User: The target is a HicB family antitoxin from a type II toxin-antitoxin system of Lactobacillaceae. Where does my 89-residue minibinder sit on it?

Target: MKYLYYALFTENEQGQYEVEFPDFSPHVATFGNNMSDALKMARDALSGYLLVLEDPDDSLPPTTPPGKITIPQNSLLIPIEVDTTLAREREENILVKKR

Starting binder: MKGAEVTIKLYKKGDVNVAQLILQFSDGEEKQYFLAIENEKDLEIAVKFFRRILRRFIEIIVSAKLVINDNFSDEEIAEKMEELVKEKQ

The predicted pose of the binder on its target:
């Protein structure tokens, strides 16, 4: 399935971007050494987190509309889209190649 | 093929328990993931999440360890993370 959640990217003093997801915060965070790396880490963390939640009877949290998310000073609100069908397929291919 | 050293670090940030997953690769690359654990459901999610991340690198993990900070005292979290680390040794 395709999901979209908004991530907050906050640049630290070392020029890294700290990434957190308000809809899942404080549950999961990551960072990247630059914007490109942080986008990759955000998609990576989000897809992994959603694969954990998709399995049971539990529903996923609704995506908070971006206009209702408080954006701290020095933070960027970035839409992160993942496809859990593709994420599962990549994990399955890793396990098969292991053989 | 590059190798990966895995550390799970447990600490408190204020009153919140934090589990940090650190992957250090032989080429100098590093990846880190943080999960706040406030209840048993959070712990279940954290273990499953770390396990999925580690599965992506299972062929190149050369070591795994658990580091517990002095300010951390939650035994259930420590037991679950110890079990996870032992799976990857």
């Amino acid at each position: 399935m395709k999901y979209l959640y908004y991530a907050l990217f906050t640049e630290n003093e070392q020029g890294q971007y700290e990434v957190e997801f308000p809809d899942f915060s404080p549950h999961v965070a990551t960072f990247g050494n630059n914007m490109s790396d942080a986008l990759k880490m955000a998609r990576d963390a989000l897809s992994g987190y959603l694969l954990v939640l998709e399995d049971p009877d539990d529903s996923l949290p609704p995506t908070t509309p971006p206009g209702k998310i408080t954006i701290p000073q020095n933070s960027l609100l970035i839409p992160i889209e993942v496809d859990t069908t593709l994420a599962r397929e990549r994990e399955e291919n890793i396990l098969v190649k292991k053989r | 093929m590059k190798g990966a050293e895995v550390t799970i670090k447990l600490y408190k940030k204020g009153d919140v328990n934090v589990a940090q997953l650190i992957l250090q690769f032989s080429d100098g690359e590093e990846k880190q993931y943080f999960l706040a654990i406030e209840n048993e459901k959070d712990l279940e999610i954290a273990v499953k999440f770390f396990r999925r991340i580690l599965r992506r690198f299972i062929e190149i993990i050369v070591s795994a360890k658990l580091v517990i900070n002095d300010n951390f005292s939650d035994e259930e979290i420590a037991e679950k993370m110890e079990e996870l680390v032992k799976e990857k040794q």

Reply: The site combines an exposed strand, target V28 to F31, the preceding loop, and a helical face running from M41 to L53. The binder's third strand pairs with the target strand, while its first helix covers the helical face and reaches target E91 and K98. All structures and binding outcomes here are computed predictions, not measurements. Each design is compared with the best so far, called the template.

User: What does A to G at position 36 do?

Reply: Binder A36, in the third strand, makes a backbone hydrogen bond to target H27. With glycine, predicted affinity increases, and this design becomes the template. The G36 backbone bonds to target P26 as well as H27, while binder V16 meets P26 and binder E38 bonds to H27. Glycine's flexibility probably lets the strand settle against this loop.

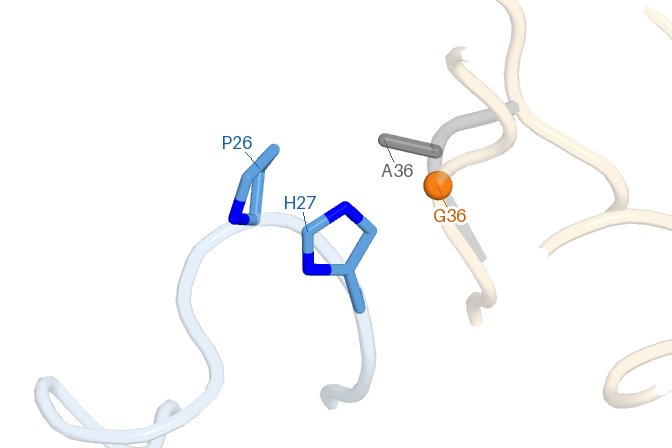
A to G at position 36 beside target P26 and H27, with the old side chain gray, the new one orange and target residues blue. These views use one predicted model apiece and draw its polar contacts as dashes; the text counts only contacts that most of the models share.

User: What about Y to R at position 33 with F to Y at position 49?

Reply: Binder Y33 lies against target M41, D44 and A45 and hydrogen bonds to D44, while binder F49 covers target A45, G48 and Y49. The pair underperforms in silico. R33 forms a salt bridge with D44 but leaves M41, and the new tyrosine bonds to the A45 backbone. Polar contacts may be a poor trade on this largely nonpolar patch, though neither mutation is tested alone.

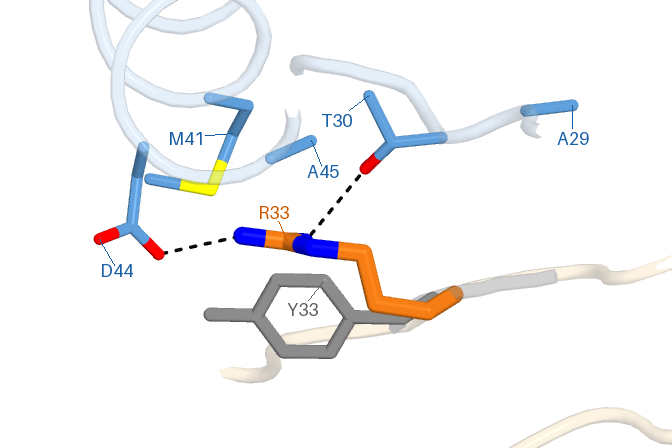
Y to R at position 33, with target A29, T30, M41, D44 and A45.

User: And K to W at position 48?

Reply: Binder K48, in the first helix, rests on target V52. The modelled interaction gets weaker. Tryptophan touches only that same valine, and binder R52 loses a salt bridge to target D55, so the ring may disturb its neighbours without finding new partners.

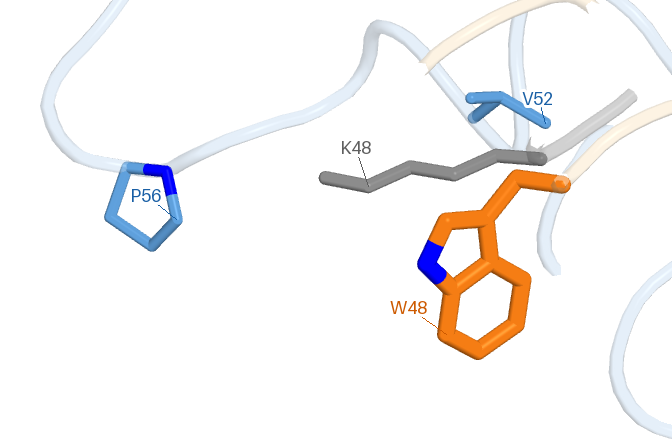
K to W at position 48, near target V52 and P56.

User: How does L to E at position 35 fare?

Reply: Binder L35, on the pairing strand, nestles against target V28 and Y49. This design is expected to be a much weaker binder. Glutamate hydrogen bonds to target H27 and the V28 backbone, but the leucine's packing is gone, and binder G36 and E38 lose their bonds to H27. A charge seems ill suited to this hydrophobic spot.

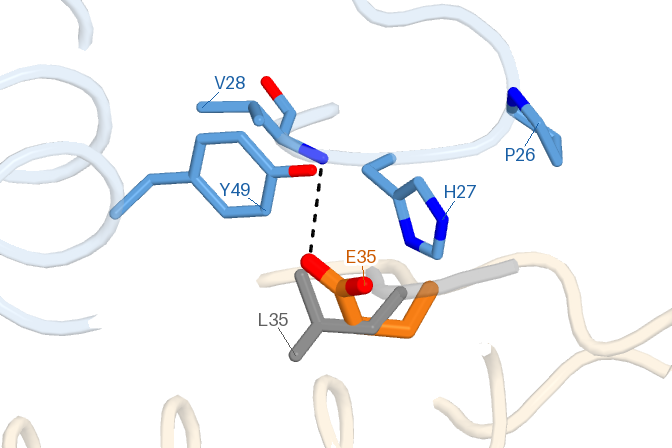
L to E at position 35, with target P26, H27, V28 and Y49.

User: What happens with K to R at position 31?

Reply: Binder K31, in the third strand, leans on target M41. Predicted affinity is essentially unchanged, so the template keeps lysine. Arginine preserves the M41 contact while sitting near the like-charged target K40. Either long side chain can apparently do this job.

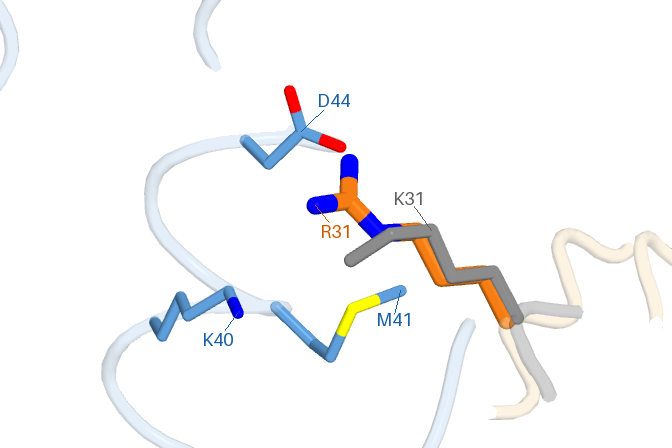
K to R at position 31, with target K40, M41 and D44.

User: And R to Y at position 56?

Reply: Binder R56 reaches from the first helix to form a salt bridge with target D44. The mutation is disfavored by the calculation. Tyrosine touches target I94 instead, and binder Y33 also loses its hydrogen bond to D44. Depriving that acid of these partners is the likely cost.

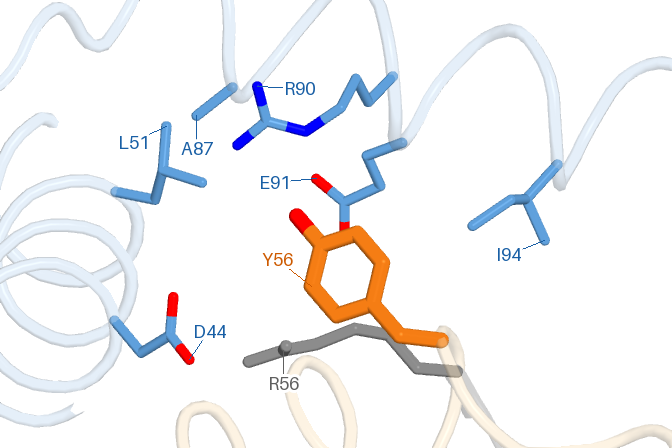
R to Y at position 56, with target residues including D44, E91 and I94.

User: What about G to Y at position 36 with E to D at position 38?

Reply: Binder G36 bonds to the backbone of target P26 and H27, and binder E38, in a loop, bonds to H27. Predicted affinity decreases. Y36 holds on to H27 but loses the P26 bond, and D38 has no lasting target contact. Added bulk, a shorter acid or both could loosen the fit at the target loop.

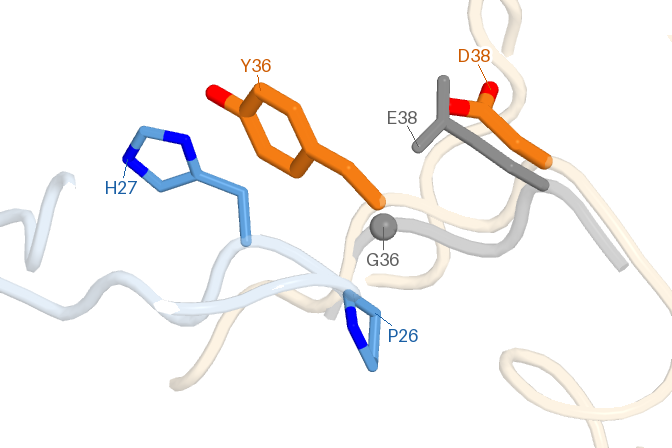
G to Y at position 36 and E to D at position 38, beside target P26 and H27.

User: How about I to E at position 60 with K to V at position 88?

Reply: Neither binder I60, in the first helix, nor binder K88, in the second, consistently touches the target. The design outperforms the template in silico, and both mutations are carried forward. The new residues make no steady target contact in this design either, so the contacts don't explain the gain, and neither mutation can be credited alone.

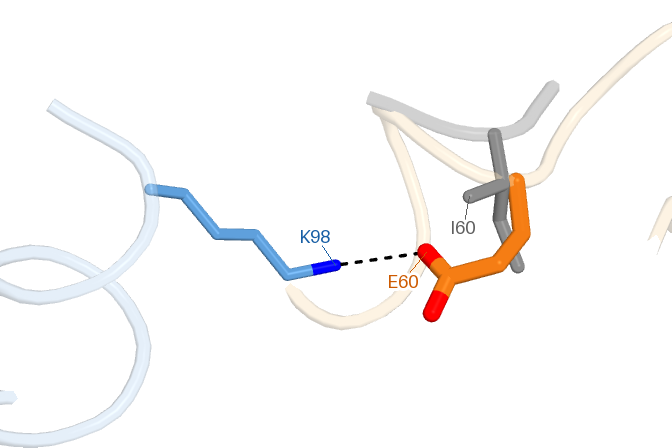
I to E at position 60, with target K98.

User: What does G to K at position 3 do?

Reply: Binder G3 sits in a loop away from the target. The calculation has no real preference, and glycine stays. Lysine also makes no contact, which may be why it is tolerated, although the bridge from binder R52 to target D55 drops out.

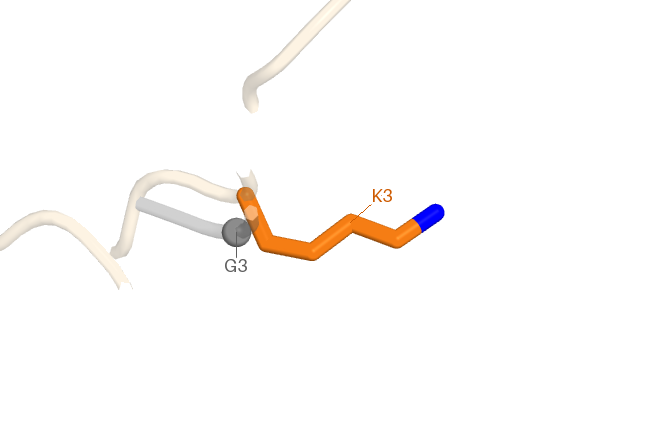
G to K at position 3, with no target residue close enough to draw.

User: And L to P at position 35 with E to Q at position 59?

Reply: Binder L35 contacts target V28 and Y49, and binder E59 lies against target K98. Together the mutations weaken the modelled interaction. Proline touches target H27 in place of the leucine's partners, binder G36 and E38 lose their bonds to H27, and Q59 only grazes K98. The losses resemble those with glutamate at 35, which suggests the missing leucine matters, though Q59 may contribute.

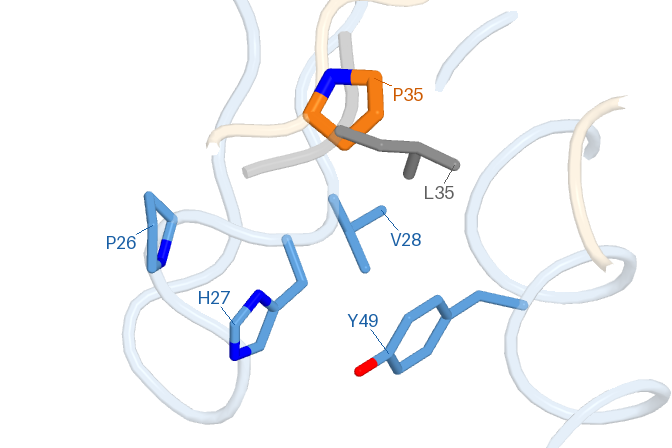
L to P at position 35, with target P26, H27, V28 and Y49.

User: What comes of Q to W at position 32 with F to R at position 57?

Reply: Binder Q32 has a backbone hydrogen bond with target T30 and rests on target F31, while binder F57 just brushes target K98. Predicted affinity falls sharply. W32 keeps the glutamine's contacts, R57 has no stable target partner, and binder V16 and F34 slip off target P26 and T30, respectively. Perhaps F57 supports the binder's own fold, but the two effects can't be separated.

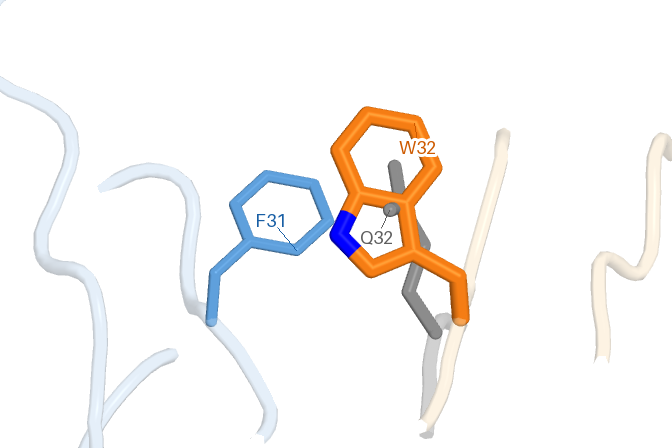
Q to W at position 32, beside target F31.

User: What about R to E at position 52?

Reply: Binder R52 forms salt bridges with target D55 and E91, despite having target R88 nearby. The calculation strongly disfavors this reversal. The bridges vanish and E52 sits close to E91, so attraction probably turns into repulsion.

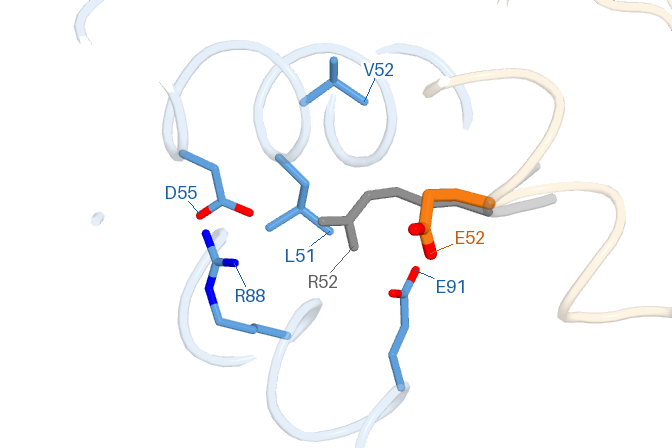
R to E at position 52, with target L51, V52, D55, R88 and E91.

User: How does I to W at position 45 fare?

Reply: Binder I45, in the first helix, fits against target Y49, V52 and L53. The design underperforms by a wide margin in silico. Tryptophan retains those partners and adds a hydrogen bond to target D58, so the contacts alone don't account for it. The ring may simply be too large to sit comfortably.

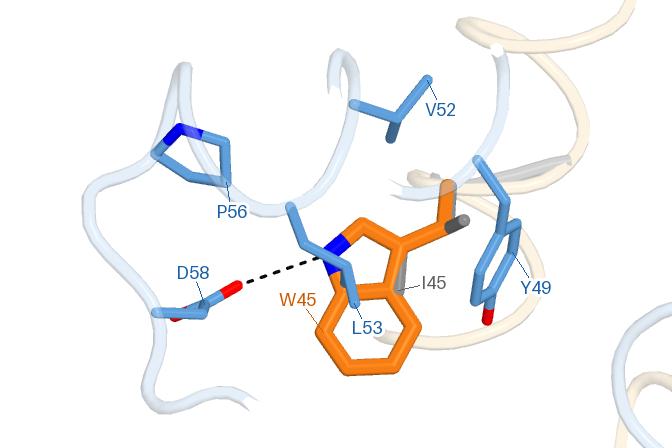
I to W at position 45, with target Y49, V52, L53, P56 and D58.

User: And G to P at position 36?

Reply: Binder G36 pairs through its backbone with target P26 and H27. The modelled interaction gets far weaker. Proline touches P26, but the backbone bonds disappear, as does the bond from binder E38 to H27. Proline has no amide hydrogen and restricts the backbone, which likely breaks the pairing here.

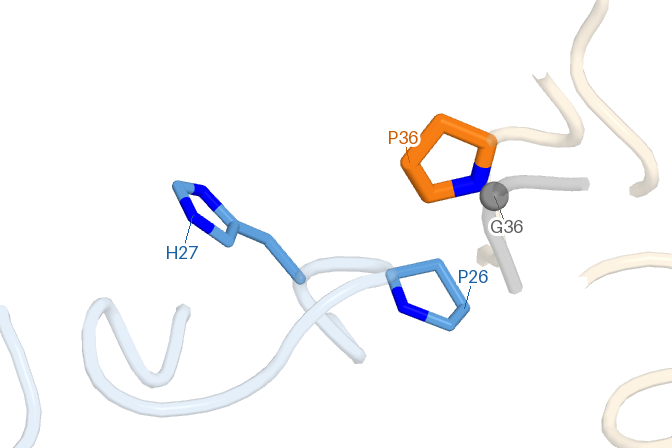
G to P at position 36, beside target P26 and H27.

User: What does F to I at position 50 do?

Reply: Binder F50 is in the first helix, with no persistent target contact. The isoleucine design is expected to be a stronger binder and becomes the template. I50 doesn't engage the target either, so the contacts offer no explanation. A change in the binder's internal packing is one possibility.

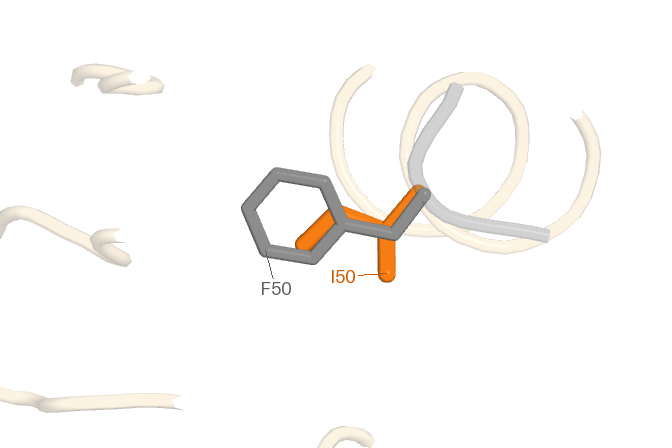
F to I at position 50, with no target residue near enough to show.

User: What about F to I at position 34?

Reply: Binder F34 pairs with the backbone of target A29 and lies against A29 and T30. The design performs about the same in silico, so phenylalanine stays. Isoleucine reproduces those contacts, suggesting that the aromatic ring is dispensable.

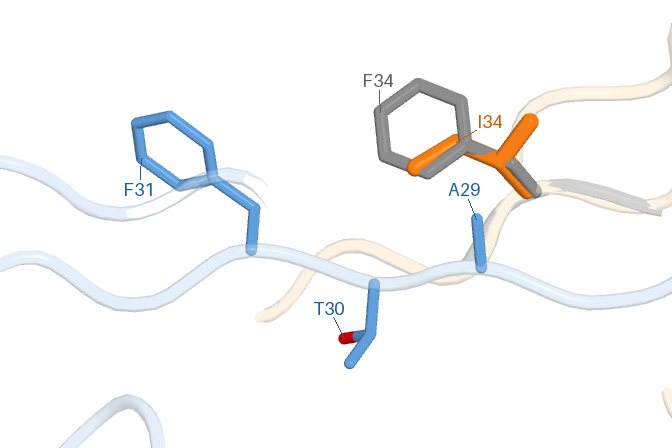
F to I at position 34, with target A29, T30 and F31.

User: Which design comes out best overall?

Reply: It carries A to G at position 36, F to I at position 50, I to E at position 60 and K to V at position 88. Its predicted affinity is far higher than the starting binder's, and its interface is modelled with confidence. In this complex, binder E60 forms a salt bridge with target K98, a contact that is not steady when the mutation first appears.

Its sequence: MKGAEVTIKLYKKGDVNVAQLILQFSDGEEKQYFLGIENEKDLEIAVKFIRRILRRFIEEIVSAKLVINDNFSDEEIAEKMEELVKEVQ

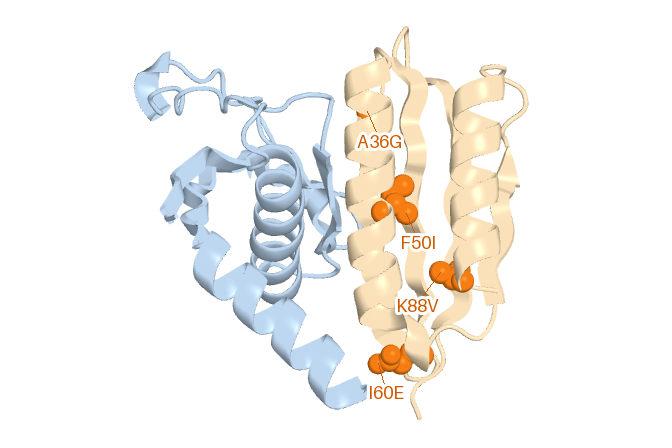
The whole final complex, target pale blue and binder pale orange, with side chains that differ from the start as orange spheres.

User: So what does this target want from a binder?

Reply: The predictions favor a strand that pairs along target P26 to T30, with glycine at binder position 36 and a hydrophobic leucine at 35 against target V28 and Y49. Binder position 34 accepts phenylalanine or isoleucine, and 31 lysine or arginine. On the binder's helix, they favor isoleucine at 45 for the nonpolar face, and arginines at 52 and 56 for target E91 and D44. The best design also keeps binder Y33 and F49 over the target helix and binder E38 beside target H27, though that evidence comes from paired mutations. Positions without direct contact count too, as isoleucine at 50 shows.

The calculations advise against proline at binder position 36, glutamate at 35 or 52, tyrosine at 56, tryptophan at 45 or 48, and probably proline at 35.